Engineer: A tyrosine sits just past an acidic loop on our target, a glyoxalase-like domain-containing protein from Pseudomonadota. The target's sequence is: MSHLPTPGAVIYAKDLSKLSCFYEQVLLPAATHANDDYTILELPHFHLVIHAIPAQIARTFEISVPPQLRSDTAIKLMLPVASISKARGVAASLGGKVDAENYEWEFQHCRICDGYDPEGNVIQLREHLSR

The starting nanobody, numbered sequentially rather than by an antibody scheme, is: QVQLAESGGGLVQAGGSLRLSCAASGRTGSPAEMGWFRQAPGKERDFVAGIFLPLGISYYADSVKGRFTITRDNYKNTLYLQMDSLKPEDTAVYYCKGIIYDYGGNSKDEVWGQGTLVTVSS

Predicted structure:
Amino acid sequence: MSHLPTPGAVIYAKDLSKLSCFYEQVLLPAATHANDDYTILELPHFHLVIHAIPAQIARTFEISVPPQLRSDTAIKLMLPVASISKARGVAASLGGKVDAENYEWEFQHCRICDGYDPEGNVIQLREHLSR
Amino acid sequence: QVQLAESGGGLVQAGGSLRLSCAASGRTGSPAEMGWFRQAPGKERDFVAGIFLPLGISYYADSVKGRFTITRDNYKNTLYLQMDSLKPEDTAVYYCKGIIYDYGGNSKDEVWGQGTLVTVSS
């Protein structure tokens, strides 16, 4: 049994409510904890924190629809989902995207697909395959 | 156990400049936000300038935009406020503030310094 703290990441959000809703609906976390400053999503062995950018900063810029991708960022989160297919529909309805089925691949018993959230953060989704 | 200590206040004539410093000591968390506030005699404490450290973005009250500059020296763990083109209405006690978020708890911790007096004479 491990006694190490649960690993995690923090995403800084212009729109806390919108970005939190995206990750809650796409990832279906076991639990969420929220206040005016942040939302914590409890995933299997991982905590994802969505932290609001202070309003004085957030109101100085706008995010386009669709968002400009932060694809030159040196970090990409790999996040678990029960179904990439269902996540694709949900992500599209919430201003993000999961790439089309022909861009999926398989590795180490997972189906894998890239996408982005409504603020342009690039992510990868992983679905465990039965058998 | 985090302590913030301001310095650099004093008496200056209108149009002059001062640079305030805020040094952190003791067991220090990693603040996500730091800033400067001021309190003139008989008034409430007002926001002056802030910095959101994860993004390195500074922001200012309208009354000081273009005259004041907030910066942070990460190597010295020190926050600065450069105040130029000072006016008598800038006279106040200036306070440094830090905000530390505990993602495992219910709240944020706000830490304030003791203040440093700036007096701007006409």
């Amino acid at each position: 049994m491990s006694h190490l703290p649960t690993p995690g990441a923090v995403i800084y959000a212009k729109d806390l409510s919108k970005l939190s809703c995206f990750y809650e609906q796409v990832l279906l976390p076991a639990a969420t904890h929220a206040n005016d400053d942040y939302t914590i999503l409890e995933l299997p062995h991982f905590h994802l924190v969505i932290h609001a950018i202070p309003a004085q900063i957030a109101r100085t810029f706008e995010i386009s629809v669709p968002p400009q991708l932060r694809s030159d960022t040196a970090i990409k989160l790999m996040l678990p989902v029960a179904s990439i297919s269902k996540a694709r529909g949900v992500a599209a309805s919430l201003g993000g995207k999961v790439d089309a089925e022909n861009y999926e691949w398989e590795f180490q018993h997972c189906r894998i697909c890239d996408g982005y959230d409504p603020e342009g953060n690039v992510i990868q989704l992983r679905e465990h395959l039965s058998r | 156990q985090v302590q913030l200590a301001e310095s650099g206040g004093g008496l200056v004539q209108a149009g002059g400049s001062l640079r305030l410093s805020c040094a952190a000591s003791g067991r220090t968390g990693s603040p996500a936000e730091m800033g400067w506030f001021r309190q003139a005699p008989g008034k409430e404490r007002d926001f002056v300038a802030g910095i959101f450290l994860p993004l390195g973005i500074s922001y200012y009250a309208d009354s000081v935009k273009g005259r004041f500059t907030i910066t942070r020296d990460n190597y010295k763990n020190t926050l600065y406020l450069q105040m130029d083109s000072l006016k008598p209405e800038d006279t106040a006690v200036y306070y440094c503030k830090g905000i530390i978020y505990d993602y495992g708890g219910n709240s944020k911790d706000e830490v304030w310094g003791q203040g440093t007096l700036v007096t701007v004479s006409s």

Analyst: That is the target's Tyr38, in a site formed by strands, loops and a helix. Every structure and outcome here is a model's prediction, untested by experiment.

Engineer: Binder Leu55, in CDR2, rests against target Ile53. Is Leu55Gly favourable for binding?

Analyst: No, it is predicted to be strongly unfavourable. No reliable pose emerges, probably because glycine removes hydrophobic contact and loosens the loop.

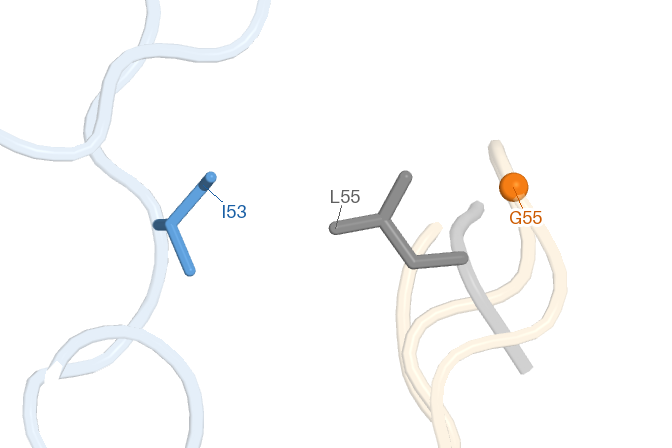
Leu55Gly near target Ile53, with the old side chain gray, the new one orange and target residues blue. Throughout, dashed lines are the polar contacts of just the one model drawn; the description keeps to bonds found in a majority of the models.

Engineer: In CDR2, Pro54 touches target Tyr12, and Tyr59 meets the target's helical Gln56 and Ile57. Would Pro54Trp with Tyr59Gly destabilise the complex?

Analyst: Yes, the model expects so. Placement becomes uncertain; either the added bulk or the lost aromatic ring could be responsible.

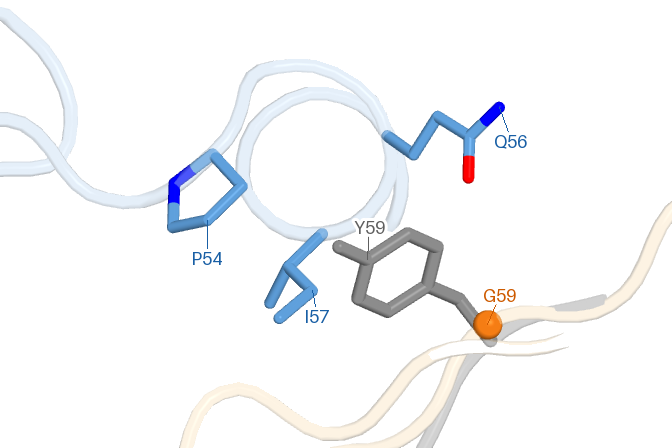
Tyr59Gly, laid onto the earlier pose, near target Pro54, Gln56 and Ile57.

Engineer: Would Phe52Tyr with Pro54Tyr help engagement? CDR2's Phe52 contacts target Tyr12, Ile53, Pro54 and Ile57; the binder's proline touches Tyr12.

Analyst: No, they are predicted to hinder it greatly. No dependable pose results. An added hydroxyl or a larger ring might crowd this mostly nonpolar patch.

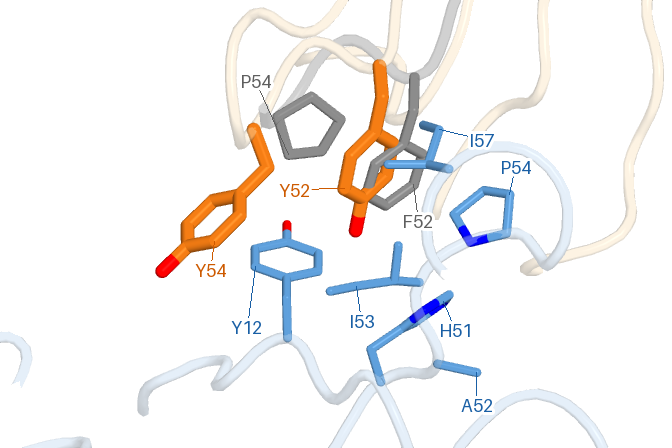
Phe52Tyr and Pro54Tyr near target Tyr12, Ile53, Pro54 and Ile57.

Engineer: CDR3's Tyr103 lies against target Val10, Tyr38, Val49 and His51, hydrogen-bonding to that histidine. Is Tyr103Glu favourable?

Analyst: No, the prediction is very unfavourable. The binder finds no settled position, plausibly because a charge replaces a ring against hydrophobic strand residues.

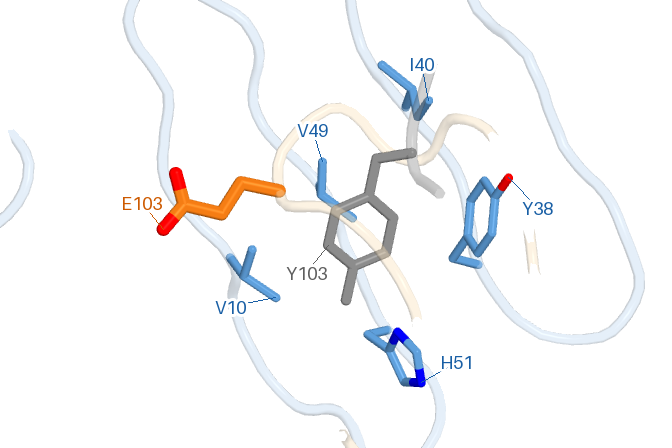
Tyr103Glu, laid onto the earlier pose, near target Val10, Tyr38, Val49 and His51.

Engineer: Would Tyr103Phe, at that same patch, with Ile57Val destabilise the complex? The binder's Ile57, in CDR2, touches the target's Ile57.

Analyst: Yes, severely in the model, leaving no trustworthy pose. Phenylalanine cannot make the His51 hydrogen bond, but the shorter valine may contribute too.

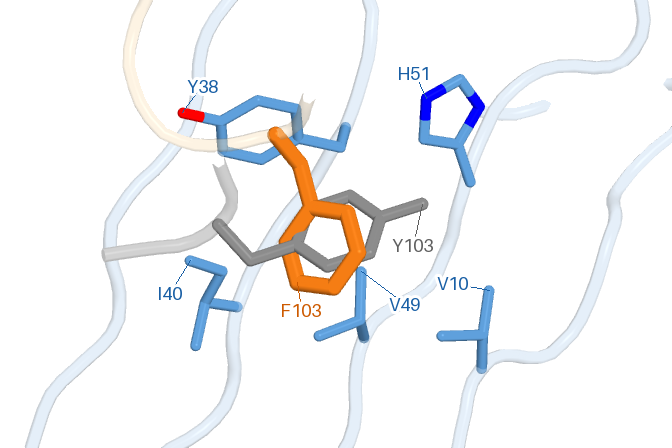
Tyr103Phe near target Val10, Tyr38, Val49 and His51.

Engineer: CDR3's Tyr101 contacts target Asp37, Tyr38 and His51. Would Tyr101Asp help engagement, paired with Tyr103Leu at the valine patch?

Analyst: No, they should hinder it badly, and the prediction yields no clear pose. Both rings are gone, and aspartate may repel Asp37.

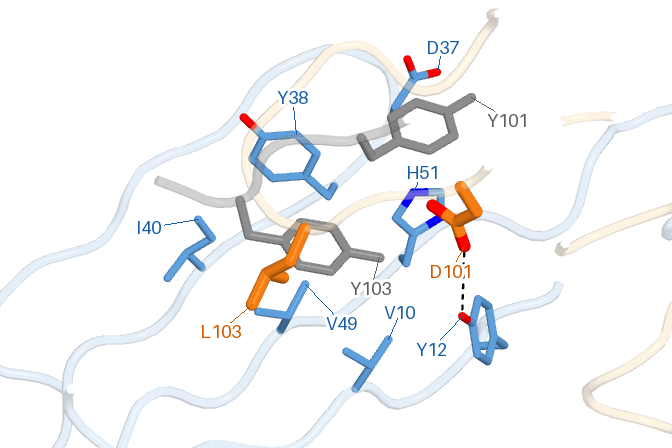
Tyr101Asp and Tyr103Leu near target Val10, Asp37, Tyr38 and His51.

Engineer: Is Tyr101Lys, beside target Asp37, favourable with Asn106His? Asn106, also in CDR3, only grazes target Asn35.

Analyst: No, the pair is computed to be highly unfavourable. Docking is uncertain. Lysine could complement Asp37 but may not replace the ring's packing, and the histidine's share is unknown.

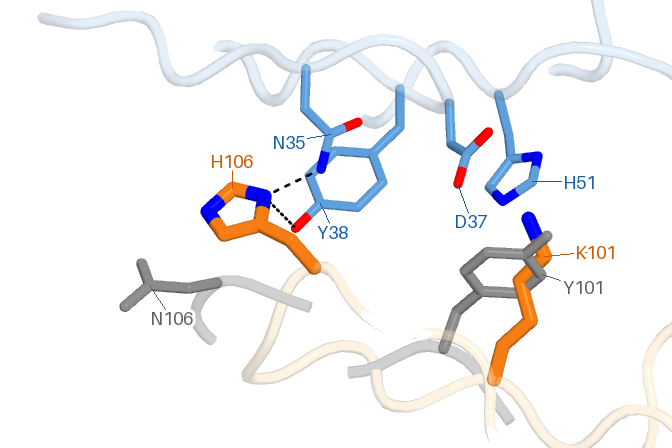
Tyr101Lys and Asn106His near target Asn35, Asp37, Tyr38 and His51.

Engineer: The backbone of CDR3's Asp102 hydrogen-bonds to target Tyr38. Would Asp102Ile destabilise the complex, together with Tyr103His beside target His51?

Analyst: Yes, heavy destabilisation is predicted, with no reliable placement. Histidine may be too short and polar for tyrosine's job, or isoleucine may reshape the loop.

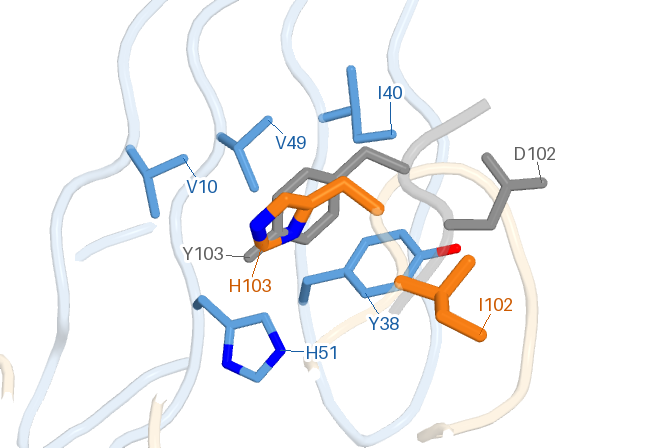
Asp102Ile and Tyr103His near target Val10, Tyr38, Val49 and His51.

Engineer: Would Ile57Lys with Asn106Tyr help engagement? The old residues touch target Ile57 and brush target Asn35, respectively.

Analyst: Yes, they are predicted to help, and this design becomes the running best. Lys57 keeps the Ile57 contact. Tyr106 packs against target His33 and Ile40 and hydrogen-bonds to His33 and Glu42. That longer reach is the likelier explanation, though neither mutation is isolated.

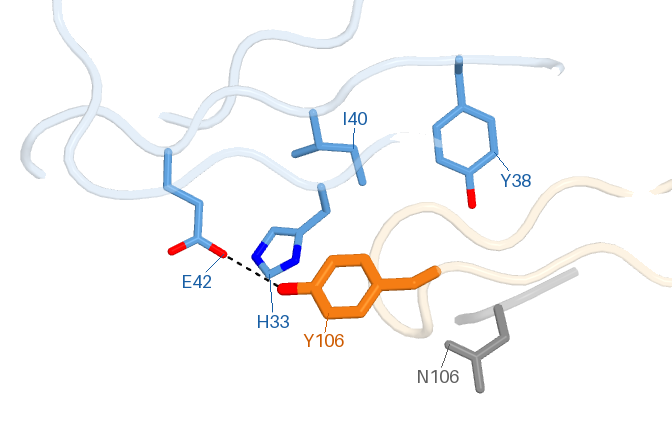
Asn106Tyr near target His33, Ile40 and Glu42.

Engineer: On that background, is Tyr103Arg favourable where the ring meets the target's valines, Tyr38 and His51?

Analyst: No, it is predicted to be far less favourable than the running best. The pose becomes unreliable, suggesting this patch suits positive charge no better than negative.

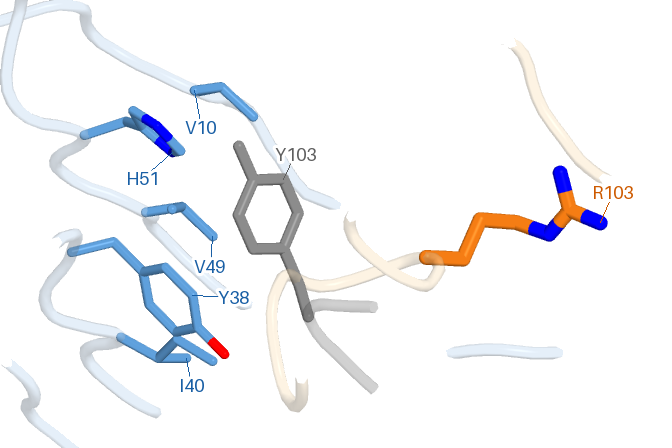
Tyr103Arg, laid onto the earlier pose, near target Val10, Tyr38, Val49 and His51.

Engineer: Gly105, in CDR3, has no consistent target contact. Would Gly105Glu destabilise the complex?

Analyst: No, the modelled complex is stabilised, so the mutation joins the running best. Glu105 makes no lasting contact either, but binder Lys108 now packs against its salt-bridge partner, target Asp37. Replacing glycine may steady the loop; the contacts alone don't explain the gain.

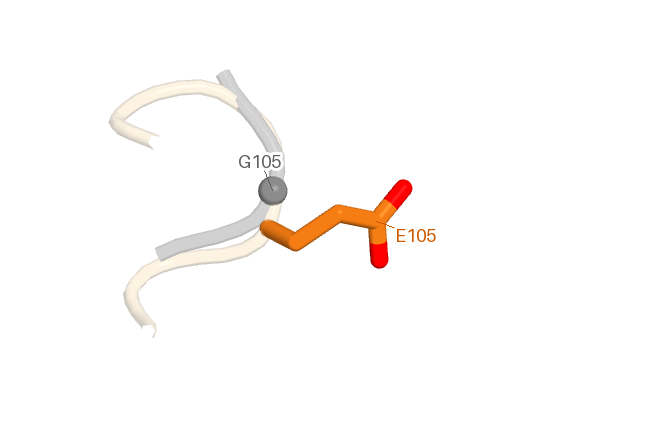
Gly105Glu, with no target residue close enough to draw.

Engineer: Would Pro54Ile with Tyr103His help engagement? The proline touches target Tyr12, and the tyrosine's patch now includes target Ile40.

Analyst: No, a large setback is predicted, without a credible pose. Histidine again may fall short of tyrosine, although losing proline's rigidity could also matter.

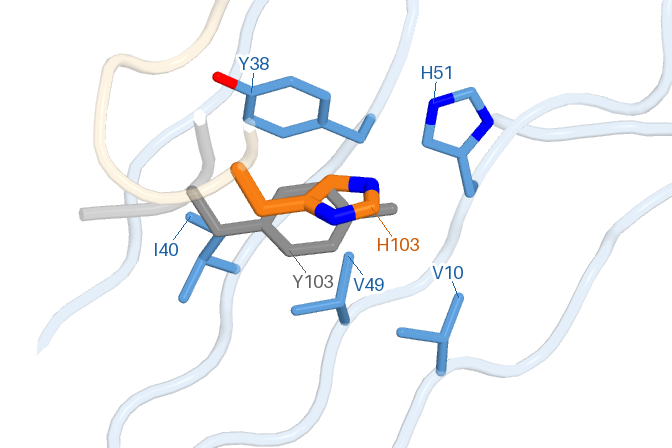
Tyr103His near target Val10, Tyr38, Ile40, Val49 and His51.

Engineer: CDR1's Glu33 skims target His51 and Pro54, while CDR3's Lys108 packs and pairs with target Asp37. Is Glu33Val with Lys108Arg favourable?

Analyst: Yes, the prediction is favourable, and both enter the running best. Val33 has no persistent contact. Arg108 keeps the salt bridge and also reaches target Asn35, while binder Tyr101 gains a hydrogen bond to Asp37. Arginine's broader head may help, as may removing an acid near an acidic site.

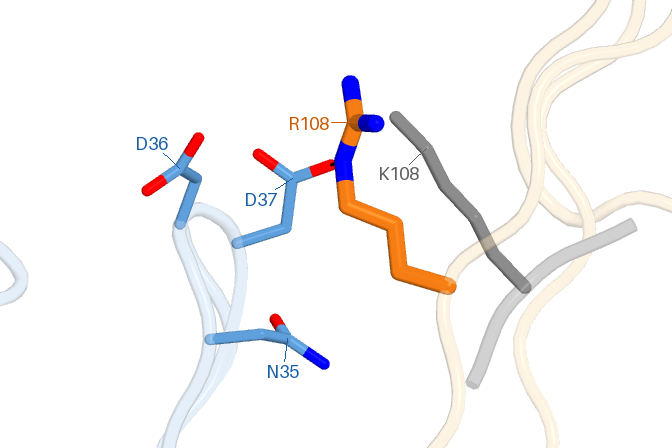
Lys108Arg near target Asn35, Asp36 and Asp37.

Engineer: Ala32, in CDR1, makes no regular target contact. Would Ala32Gly destabilise the complex?

Analyst: No, predicted stability stays about the same, so the running best keeps alanine. Glycine also stays clear of the target, which probably explains it. Binder Tyr106 gains a backbone hydrogen bond to target Tyr38, without evident benefit.

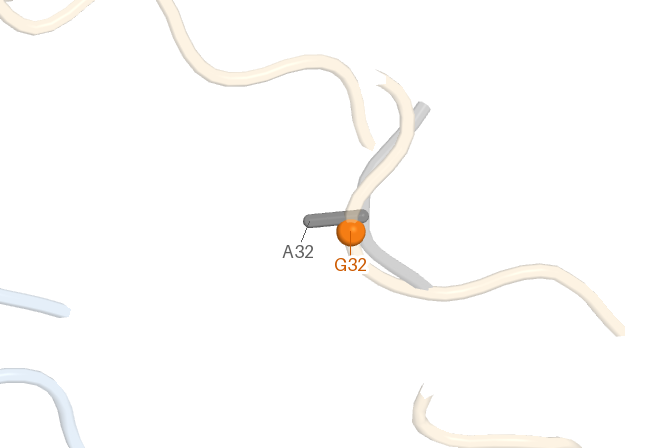
Ala32Gly, with no target residue close enough to draw.

Engineer: CDR3's Ser107 has a backbone hydrogen bond to target Tyr38, and Arg108 engages target Asn35 and Asp37. Would Ser107Thr with Arg108Tyr help engagement?

Analyst: No, they are expected to hinder it, and neither is kept. Thr107 preserves the backbone bond, but Tyr108 touches only Asn35. The lost salt bridge is the likelier cause.

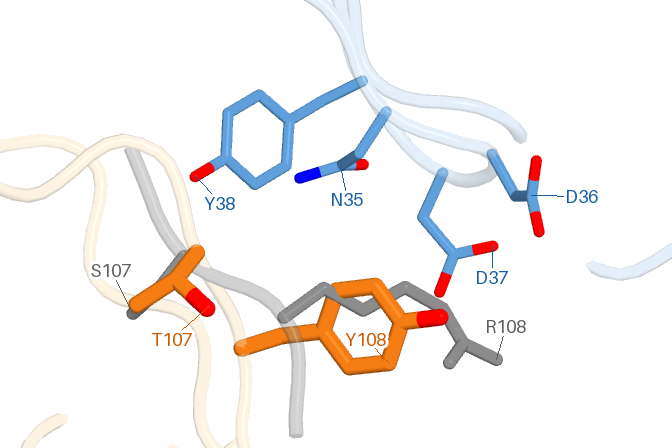
Ser107Thr and Arg108Tyr near target Asn35, Asp37 and Tyr38.

Engineer: Which design is best overall?

Analyst: The one carrying Glu33Val, Ile57Lys, Gly105Glu, Asn106Tyr and Lys108Arg. It is predicted to be far better than the start, with moderate confidence in its interface. Its sequence is: QVQLAESGGGLVQAGGSLRLSCAASGRTGSPAVMGWFRQAPGKERDFVAGIFLPLGKSYYADSVKGRFTITRDNYKNTLYLQMDSLKPEDTAVYYCKGIIYDYGEYSRDEVWGQGTLVTVSS

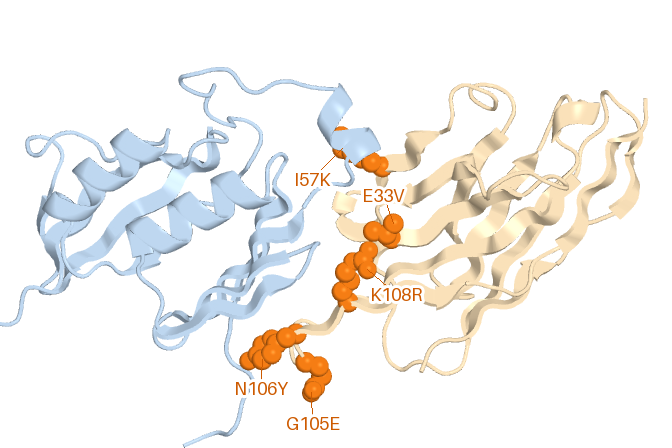
The final complex, with the target pale blue, the binder pale orange and mutated side chains as orange spheres.

Engineer: What does this target want from a binder?

Analyst: The predictions favor a tyrosine-rich CDR3: Tyr103 on the hydrophobic strand patch, bonded to target His51; Tyr101 against Asp37 and Tyr38; and Tyr106 reaching His33, Ile40 and Glu42. They also favor a positive side chain at binder position 108 for Asp37, while the backbone at 102 and 107 bonds to Tyr38.

In CDR2, they favor keeping Phe52, Pro54, Leu55 and Tyr59 against the target's Tyr12 and its stretch from Ile53 to Ile57, though only Leu55 is changed alone. The clearest things to avoid are charge at binder position 103 and glycine at 55. Paired mutations also caution against replacing Tyr101, enlarging Pro54 or giving up the salt bridge.